User: Which surface of the bacterial transcriptional regulator MntR does this nanobody cover?

Target: MGECVSSNESMEMYLETIYLLEKSNGHAHSVDIGKELGVTKASVTKATKHLKEDGYIIKEPYGSINLTKKGRELSKSIYKKHKIITLYLEHTLKVTTKVAEENACRLEHVLTDELFDAICRYLNSNNIKTSF

Starting nanobody: QVQLVESGGGLVQPGGSLRLSCAASRSISLFRYTGWYRQAPGKERESVASHYLRLGIKYADSVKGRFTISRDNAKNTVYLQMNSLKPEDTAVYYCTTRDRFGRGDSWGQGTQVTVSS

The predicted pose of the binder on its target:
């Protein structure tokens, strides 16, 4: 039942998917994005139009999609949030990695910057290493 | 829904090695995690090794340095190389994965590993 991201948070989900496909294959295609997210071609087209308009992606020949610098920075930020929240939950609440990862996946899209910064300060002040 | 099939279990003497395989029915390279659990008689199922997409590889303390998880994405297969096997490693070993949407885990049927002289 537990989805990582609800439907209205899907823009970050798209960016993360594009980022991961880029890392794996060198590029992302609309068909692969749709396959990975379980959404229609029309949904991918609509979402990538918005991402392009907001400056997060560029559309390249032959249906290929790449992140802009802005898009890559945001995707890396989400990726970093996942790691930090997982670490926080594991070390402070003593839950398993599986439980921490599942909840980090849900939390990374909804935490305010203020709370995330507080988590980072807590980990640093307790000498908890954030490298993976 | 992905199907997972484990193989490579068997009887081995202490100090020996085995390599377990887990064949997936489709690509799982972008799943949130893939990994191995085990269950010994009378015990709860426990994590052995997992590869988290965004966290990297995690091992149980009891197997660190002896077991190695790896994968071959072209074959949709995850491996567990088990070296320096001990009698306490005797268990049914299960392959498991979770898709990107976090809907329930997929599990294989398991493969028996027995470490005994």
């Amino acid at each position: 039942m537990g989805e990582c991201v609800s439907s209205n948070e899907s823009m970050e989900m798209y960016l993360e998917t594009i980022y991961l496909l880029e890392k794996s294959n060198g590029h992302a295609h609309s068909v692969d994005i749709g396959k990975e997210l379980g959404v229609t071609k029309a949904s991918v087209t609509k979402a990538t139009k918005h991402l392009k308009e907001d400056g997060y992606i560029i559309k390249e020949p032959y249906g290929s999609i790449n992140l802009t610098k802005k898009g890559r920075e945001l995707s890396k930020s989400i990726y970093k949030k996942h790691k930090i929240i997982t670490l926080y939950l594991e070390h402070t609440l003593k839950v398993t990695t599986k439980v921490a990862e599942e909840n980090a996946c849900r939390l990374e899209h909804v935490l305010t910057d203020e709370l995330f910064d507080a988590i980072c300060r807590y980990l640093n002040s307790n000498n908890i290493k954030t490298s993976f | 829904q992905v199907q997972l099939v484990e193989s490579g279990g068997g009887l081995v003497q202490p100090g020996g090695s085995l390599r377990l395989s887990c064949a997936a029915s489709r690509s799982i390279s972008l799943f949130r995690y893939t990994g191995w659990y085990r269950q010994a008689p009378g015990k709860e199922r426990e994590s052995v090794a997992s590869h988290y997409l965004r966290l990297g590889i995690k091992y149980a303390d009891s197997v660190k340095g002896r077991f190695t998880i790896s994968r071959d994405n072209a074959k949709n297969t995850v491996y567990l190389q088990m070296n320096s096997l001990k009698p306490e490693d005797t268990a049914v070993y299960y392959c498991t994965t979770r898709d990107r949407f976090g809907r329930g885990d997929s599990w294989g049927q398991g493969t028996q590993v027995t470490v005994s002289s």

Reply: It covers a mostly helical surface where leucines and aromatic rings sit among glutamates and lysines. Every structure and binding effect here is computed, not measured. Numbering is sequential along each chain, with no antibody scheme, and each mutant is compared with the parent, the best design so far.

User: What do the binder changes Arg54Tyr, Leu55Val and Gly102Ile do?

Reply: Predicted binding improves, making this the parent. In CDR2, Tyr54 gives up arginine's salt bridges to target Glu16 and Glu108, but hydrogen-bonds to Glu16 and still lies against Tyr79 and His82, neighbours that plausibly suit a ring. Val55 keeps target Lys83 and Thr86 while releasing His82 and Glu101. Ile102, in CDR3, has no stable partner. No single change can be credited.

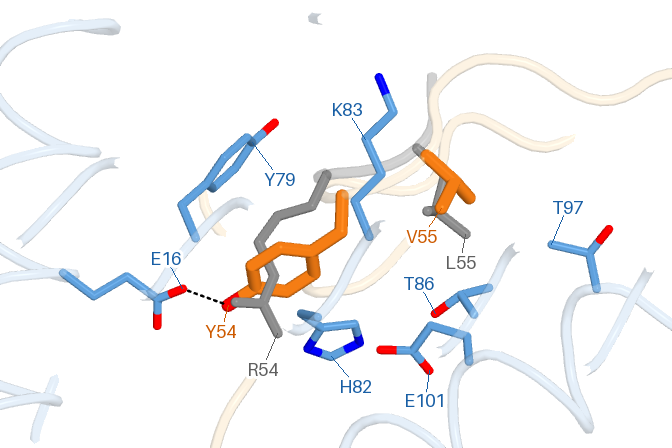
Arg54Tyr and Leu55Val, old side chains gray and new orange, with target residues including Glu16, Tyr79 and Thr86 in blue. These views use one predicted model apiece and draw its polar contacts as dashes; the text counts only contacts that most of the models share.

User: And Tyr52Glu with Leu53Phe?

Reply: Predicted affinity falls sharply, and no reliable pose emerges. The parent's Tyr52 rests on target Thr97, Lys98 and Glu101, and its Leu53 on target Leu20. Glutamate may be repelled by Glu101, and phenylalanine may crowd Leu20.

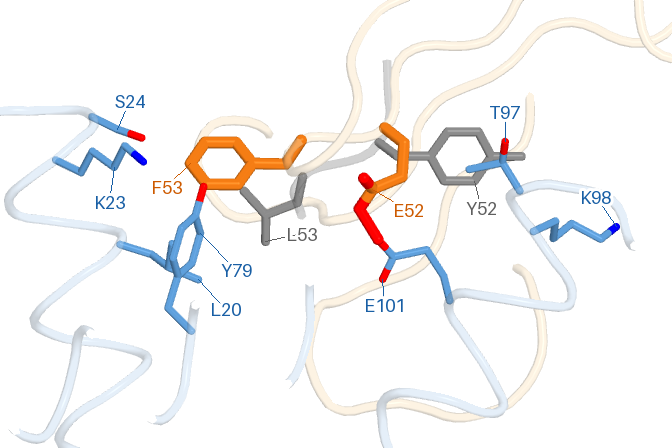
Tyr52Glu and Leu53Phe with target Leu20, Lys98 and Glu101.

User: What about Tyr33Asp, Leu53Glu and Val55Ser?

Reply: The predicted loss is large, leaving the binder's placement uncertain. The original residues lean on target Lys98, Leu20 and Thr86, respectively, and these strongly polar replacements probably sacrifice that packing.

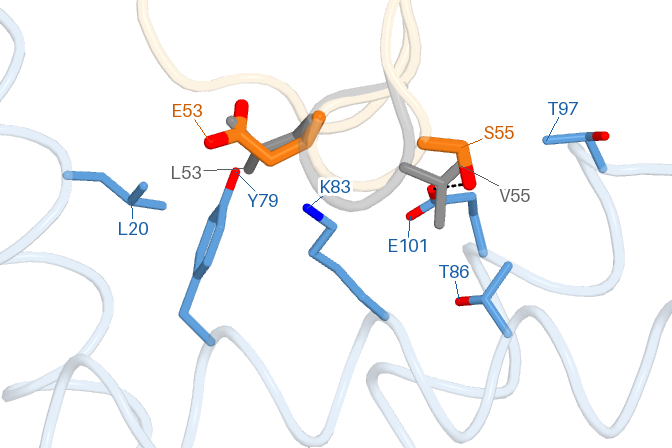
Val55Ser and Leu53Glu with target Leu20, Lys83 and Thr86.

User: Leu30Phe with Arg98Tyr?

Reply: Predicted binding is reduced, with no dependable pose. Phenylalanine may be too bulky where CDR1's Leu30 meets target Leu20 and Leu21, and tyrosine cannot keep arginine's salt bridge to target Glu102.

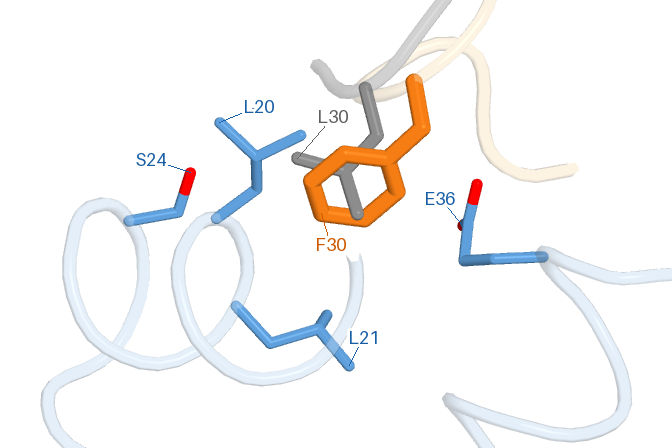
Leu30Phe with target Leu20, Leu21 and Glu36.

User: How do Leu30Ile and Lys58Arg fare?

Reply: They bring a predicted gain and are kept. Ile30 covers target Leu20, Leu21 and Glu36, as leucine does. Arg58 preserves the salt bridge to target Glu90 and adds a hydrogen bond to Thr97. Elsewhere, binder Arg26 pairs with target Glu36, which may also help.

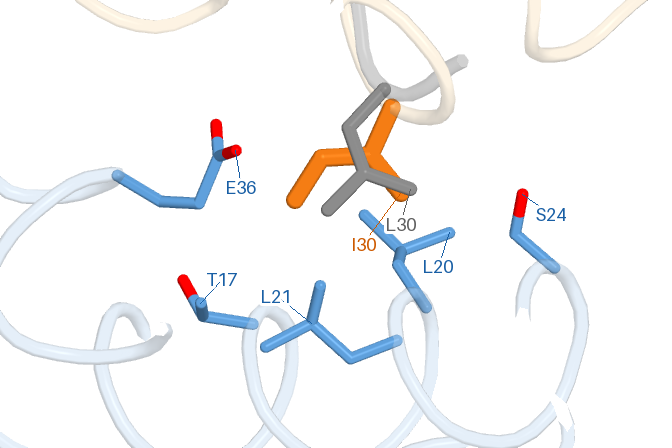
Leu30Ile with target Leu20, Leu21 and Glu36.

User: Leu53Val and Arg100Tyr?

Reply: Predicted binding drops steeply, and the pose is unresolved. Tyrosine removes the charge that pairs Arg100 with target Glu16, while the shorter valine may not reach target Leu20.

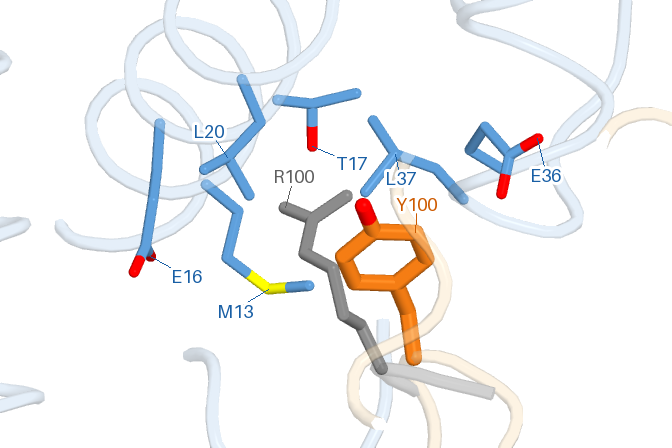
Arg100Tyr with target Glu16, Thr17 and Leu20.

User: What happens with Asp99Ser and Ile102Leu?

Reply: Predicted binding is essentially unchanged, so the parent stays. The old residues only graze target Glu36 and Glu3, and the new ones make no lasting contact, so little seems at stake.

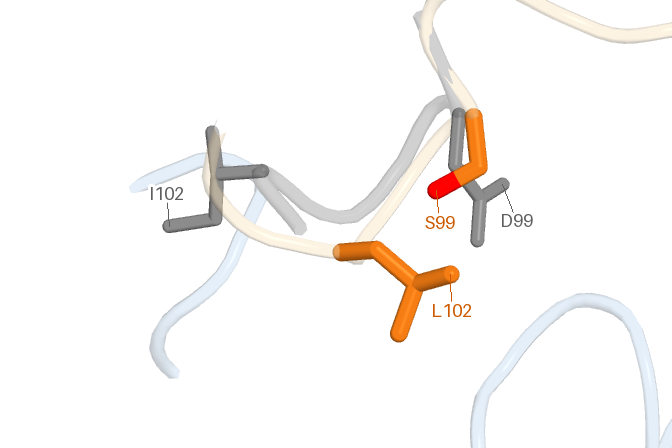
Ile102Leu and Asp99Ser, with the old binder overlaid on the new pose.

User: Tyr52Asp with Tyr54Phe?

Reply: This gives a large predicted loss and no trustworthy pose. Aspartate replaces a packed ring with negative charge beside target Glu101, and phenylalanine lacks the hydroxyl for bonding to target Glu16. Either could be responsible.

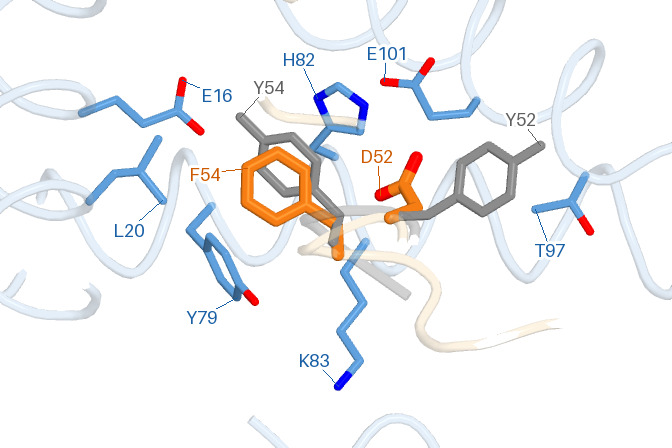
Tyr54Phe and Tyr52Asp overlaid on the parent's pose, with target Glu16, Tyr79 and Glu101.

User: And Ile30Asp with Asp99Leu?

Reply: Predicted affinity falls. Asp30 abandons target Leu20 and Leu21 and brings a like charge near Glu36, which loses its salt bridge to binder Arg26. Leu99 finds no regular partner, so position 30 is the likelier cause.

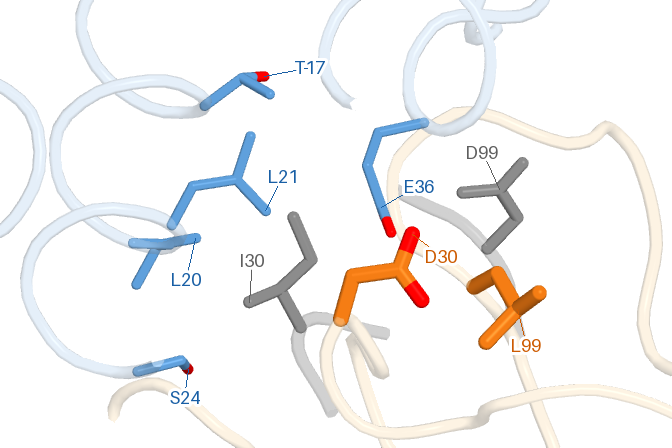
Ile30Asp and Asp99Leu with target Leu20, Leu21 and Glu36.

User: What about Arg32Met and Tyr52Pro?

Reply: Predicted binding is greatly reduced. Met32 touches target Glu101 and Glu102 but cannot form arginine's salt bridges to them. Pro52 retains only target Thr97, losing tyrosine's broader packing and its hydrogen bond to the Lys98 backbone. New hydrogen bonds nearby apparently fail to compensate.

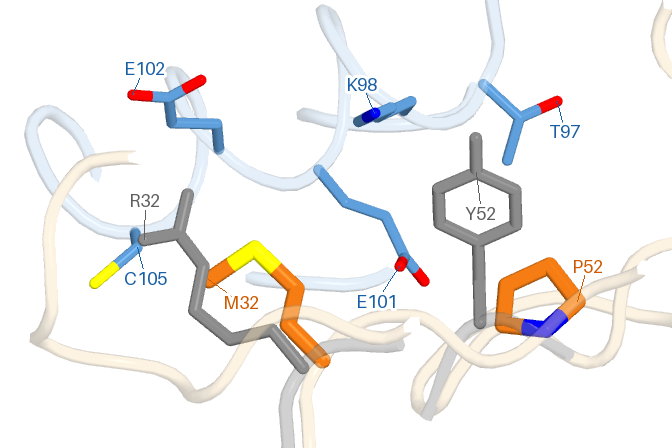
Arg32Met and Tyr52Pro with target Thr97, Glu101 and Glu102.

User: Tyr54Trp, Arg100Trp and Arg103His?

Reply: A large predicted loss follows. Target Glu16 loses both its hydrogen bond from binder Tyr54 and its salt bridge from binder Arg100. Trp54, perhaps too big, leaves target His82 and Lys83 for Leu20 while keeping Tyr79. His103 merely brushes target Glu3.

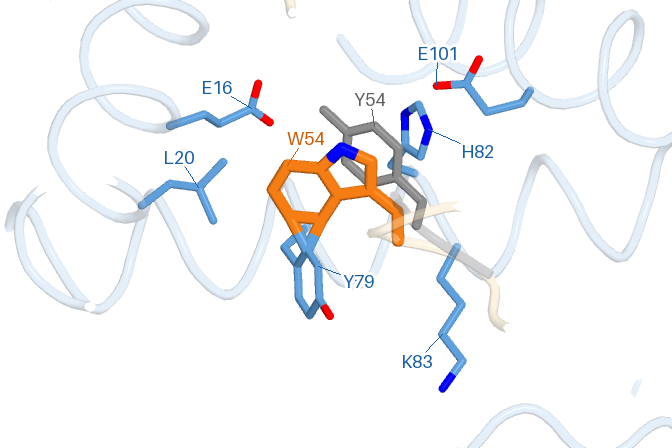
Tyr54Trp with target Glu16, Leu20, Tyr79 and His82.

User: How about Ser29Thr, Arg32Ser and Tyr33Arg?

Reply: Predicted binding is reduced. Thr29 loses serine's hydrogen bond to target Ser24, and Ser32 forfeits the salt bridges to target Glu101 and Glu102. Arg33 replaces a hydrogen bond to target Lys98 with probable repulsion.

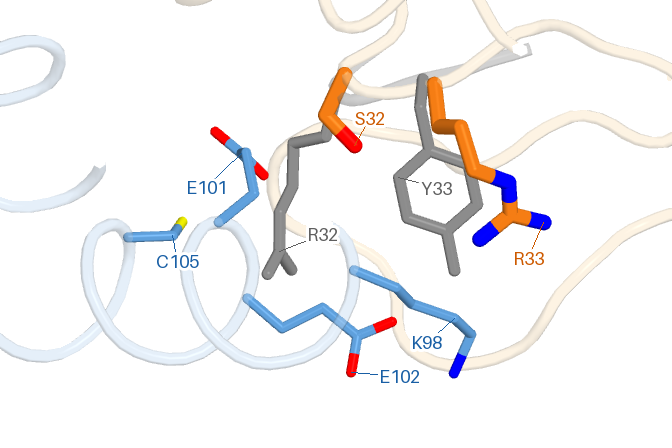
Arg32Ser and Tyr33Arg with target Lys98, Glu101 and Glu102.

User: Phe101Asn with Gly104Arg?

Reply: Predicted affinity rises, and this mutant becomes the parent. The contacts do not explain why. Phe101 lies against target Met13 and Leu37, whereas Asn101 only skims target Glu36 to Gly38, and neither residue at binder position 104 holds a contact.

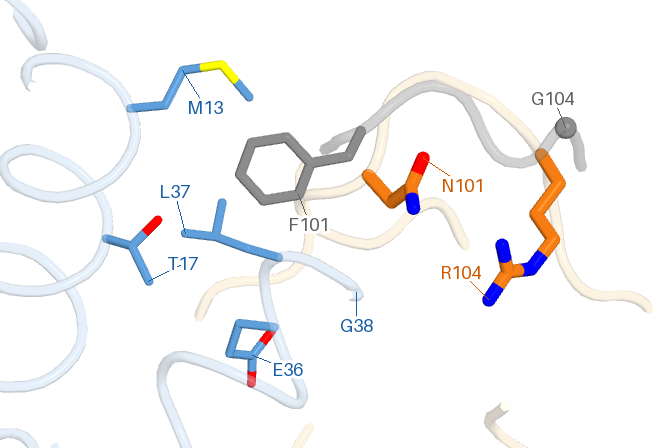
Phe101Asn and Gly104Arg with target Met13, Glu36 and Leu37.

User: What do Arg26Lys and Asp105Asn do?

Reply: They cause a large predicted loss. The salt bridges from Arg26 to target Glu36 and from Asp105 to target Lys98 both vanish. Lysine keeps the charge but may lack arginine's reach, and asparagine is neutral.

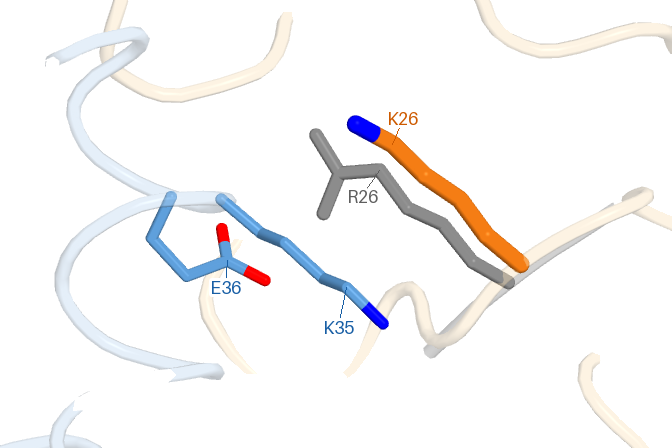
Arg26Lys with target Lys35 and Glu36.

User: And Tyr33Glu with Asp105Glu?

Reply: Predicted binding is improved, and both carry forward. Glu105 maintains the salt bridge to target Lys98. Glu33 loses tyrosine's hydrogen bond and hardly meets that lysine, though its charge may suit the area. Shifts elsewhere could contribute: binder Arg98 no longer sets its charge beside target Lys98, binder Ile102 settles on target Glu102, and binder Arg104 bonds to the target's Lys35 backbone.

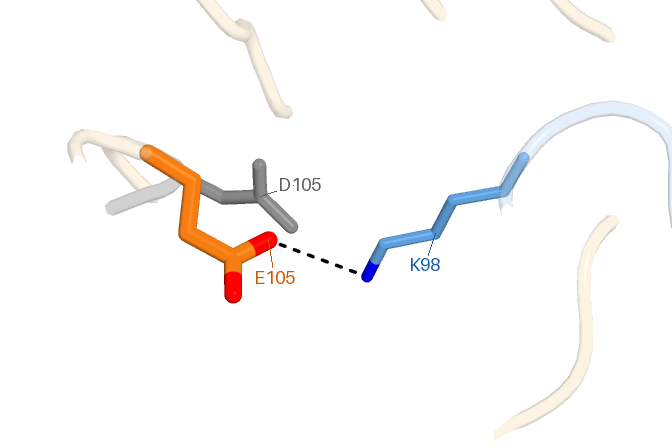
Asp105Glu with target Lys98.

User: Tyr54Pro and Ile102Gly?

Reply: Predicted affinity falls a long way, with no convincing pose. Proline cannot supply tyrosine's hydrogen bonds to target Glu16 and His82, and glycine removes a side chain now resting on target Glu102, Cys105 and Arg106. Both may also reshape their loops.

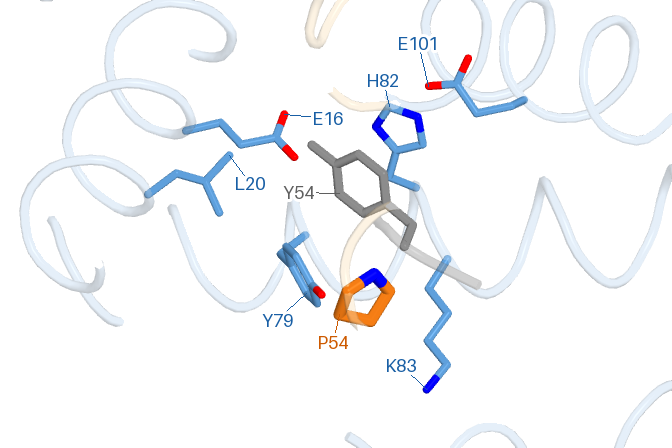
Tyr54Pro overlaid on the parent's pose, with target Glu16, Tyr79 and His82.

User: What about Ser29Pro with Ile30Leu?

Reply: Predicted binding is much reduced. Pro29 loses the hydrogen bond to target Ser24, and Leu30 comes away from target Leu20, Leu21 and Glu36. Leucine reaches that patch in an earlier parent, so proline may be distorting the loop.

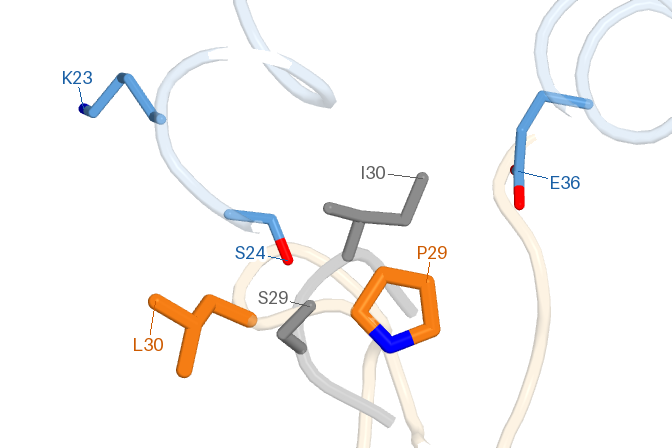
Ile30Leu and Ser29Pro near target Ser24 and Glu36, with the old binder overlaid on the new pose.

User: And Tyr54Arg, Arg58Lys and Asn101Phe?

Reply: Restoring these starting residues gives a large predicted loss. Arg54 regains salt bridges to target Glu16 and Glu108 but leaves Lys83, while Lys58 keeps arginine's partners. Phe101 loses the hydrogen bonds that Asn101 now makes to the target backbone at Glu36 and Leu37. Those bonds and close packing may matter more than the added charge pairs.

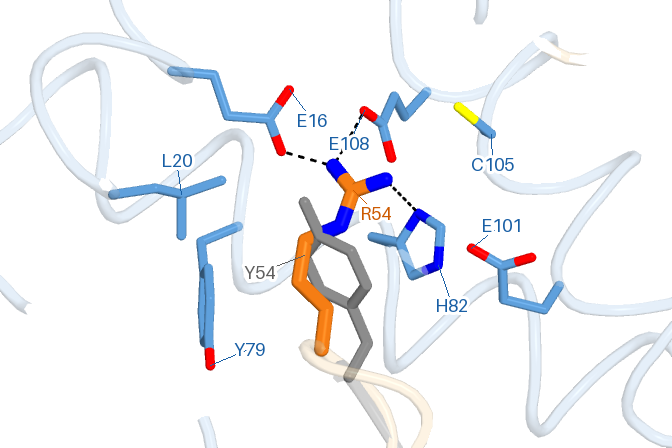
Tyr54Arg with target Glu16, His82 and Glu108.

User: Which design is best overall?

Reply: The mutant carrying Leu30Ile, Tyr33Glu, Arg54Tyr, Leu55Val, Lys58Arg, Phe101Asn, Gly102Ile, Gly104Arg and Asp105Glu. Its predicted binding is far better than the starting nanobody's, and its interface is modelled with confidence.

Sequence: QVQLVESGGGLVQPGGSLRLSCAASRSISIFRETGWYRQAPGKERESVASHYLYVGIRYADSVKGRFTISRDNAKNTVYLQMNSLKPEDTAVYYCTTRDRNIRRESWGQGTQVTVSS

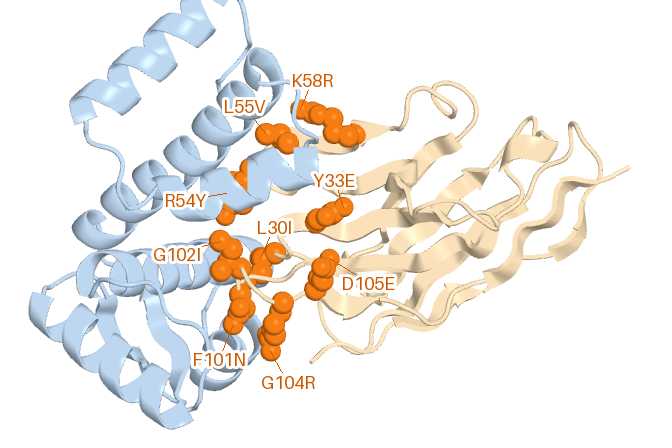
The whole final complex, target pale blue and binder pale orange, with side chains that differ from the start as orange spheres.

User: What does MntR want from a binder?

Reply: The predictions favor a packed centre ringed by complementary charges, though the changes come in groups, so individual roles are inferred. In the centre, binder Tyr52 covers target Thr97, Lys98 and Glu101, and binder Tyr54 offers a ring to target Tyr79 and hydrogen bonds to Glu16 and His82. Aliphatic side chains suit binder positions 30 and 53, against target Leu20, and position 55, against target Thr86.

Around them, the predictions favor arginines at binder positions 26, 32, 58 and 100, facing target Glu36, Glu101, Glu90 and Glu16, respectively, and an acid at 105 facing target Lys98. Binder Ser29 and Asn101 add hydrogen bonds.

They disfavor mutants that put acids at binder positions 30, 52 or 53, prolines at 29, 52 or 54, or bulkier rings at 30, 53, 54 or 100. Even conservative changes are best avoided where they break a salt bridge and offer nothing in its place.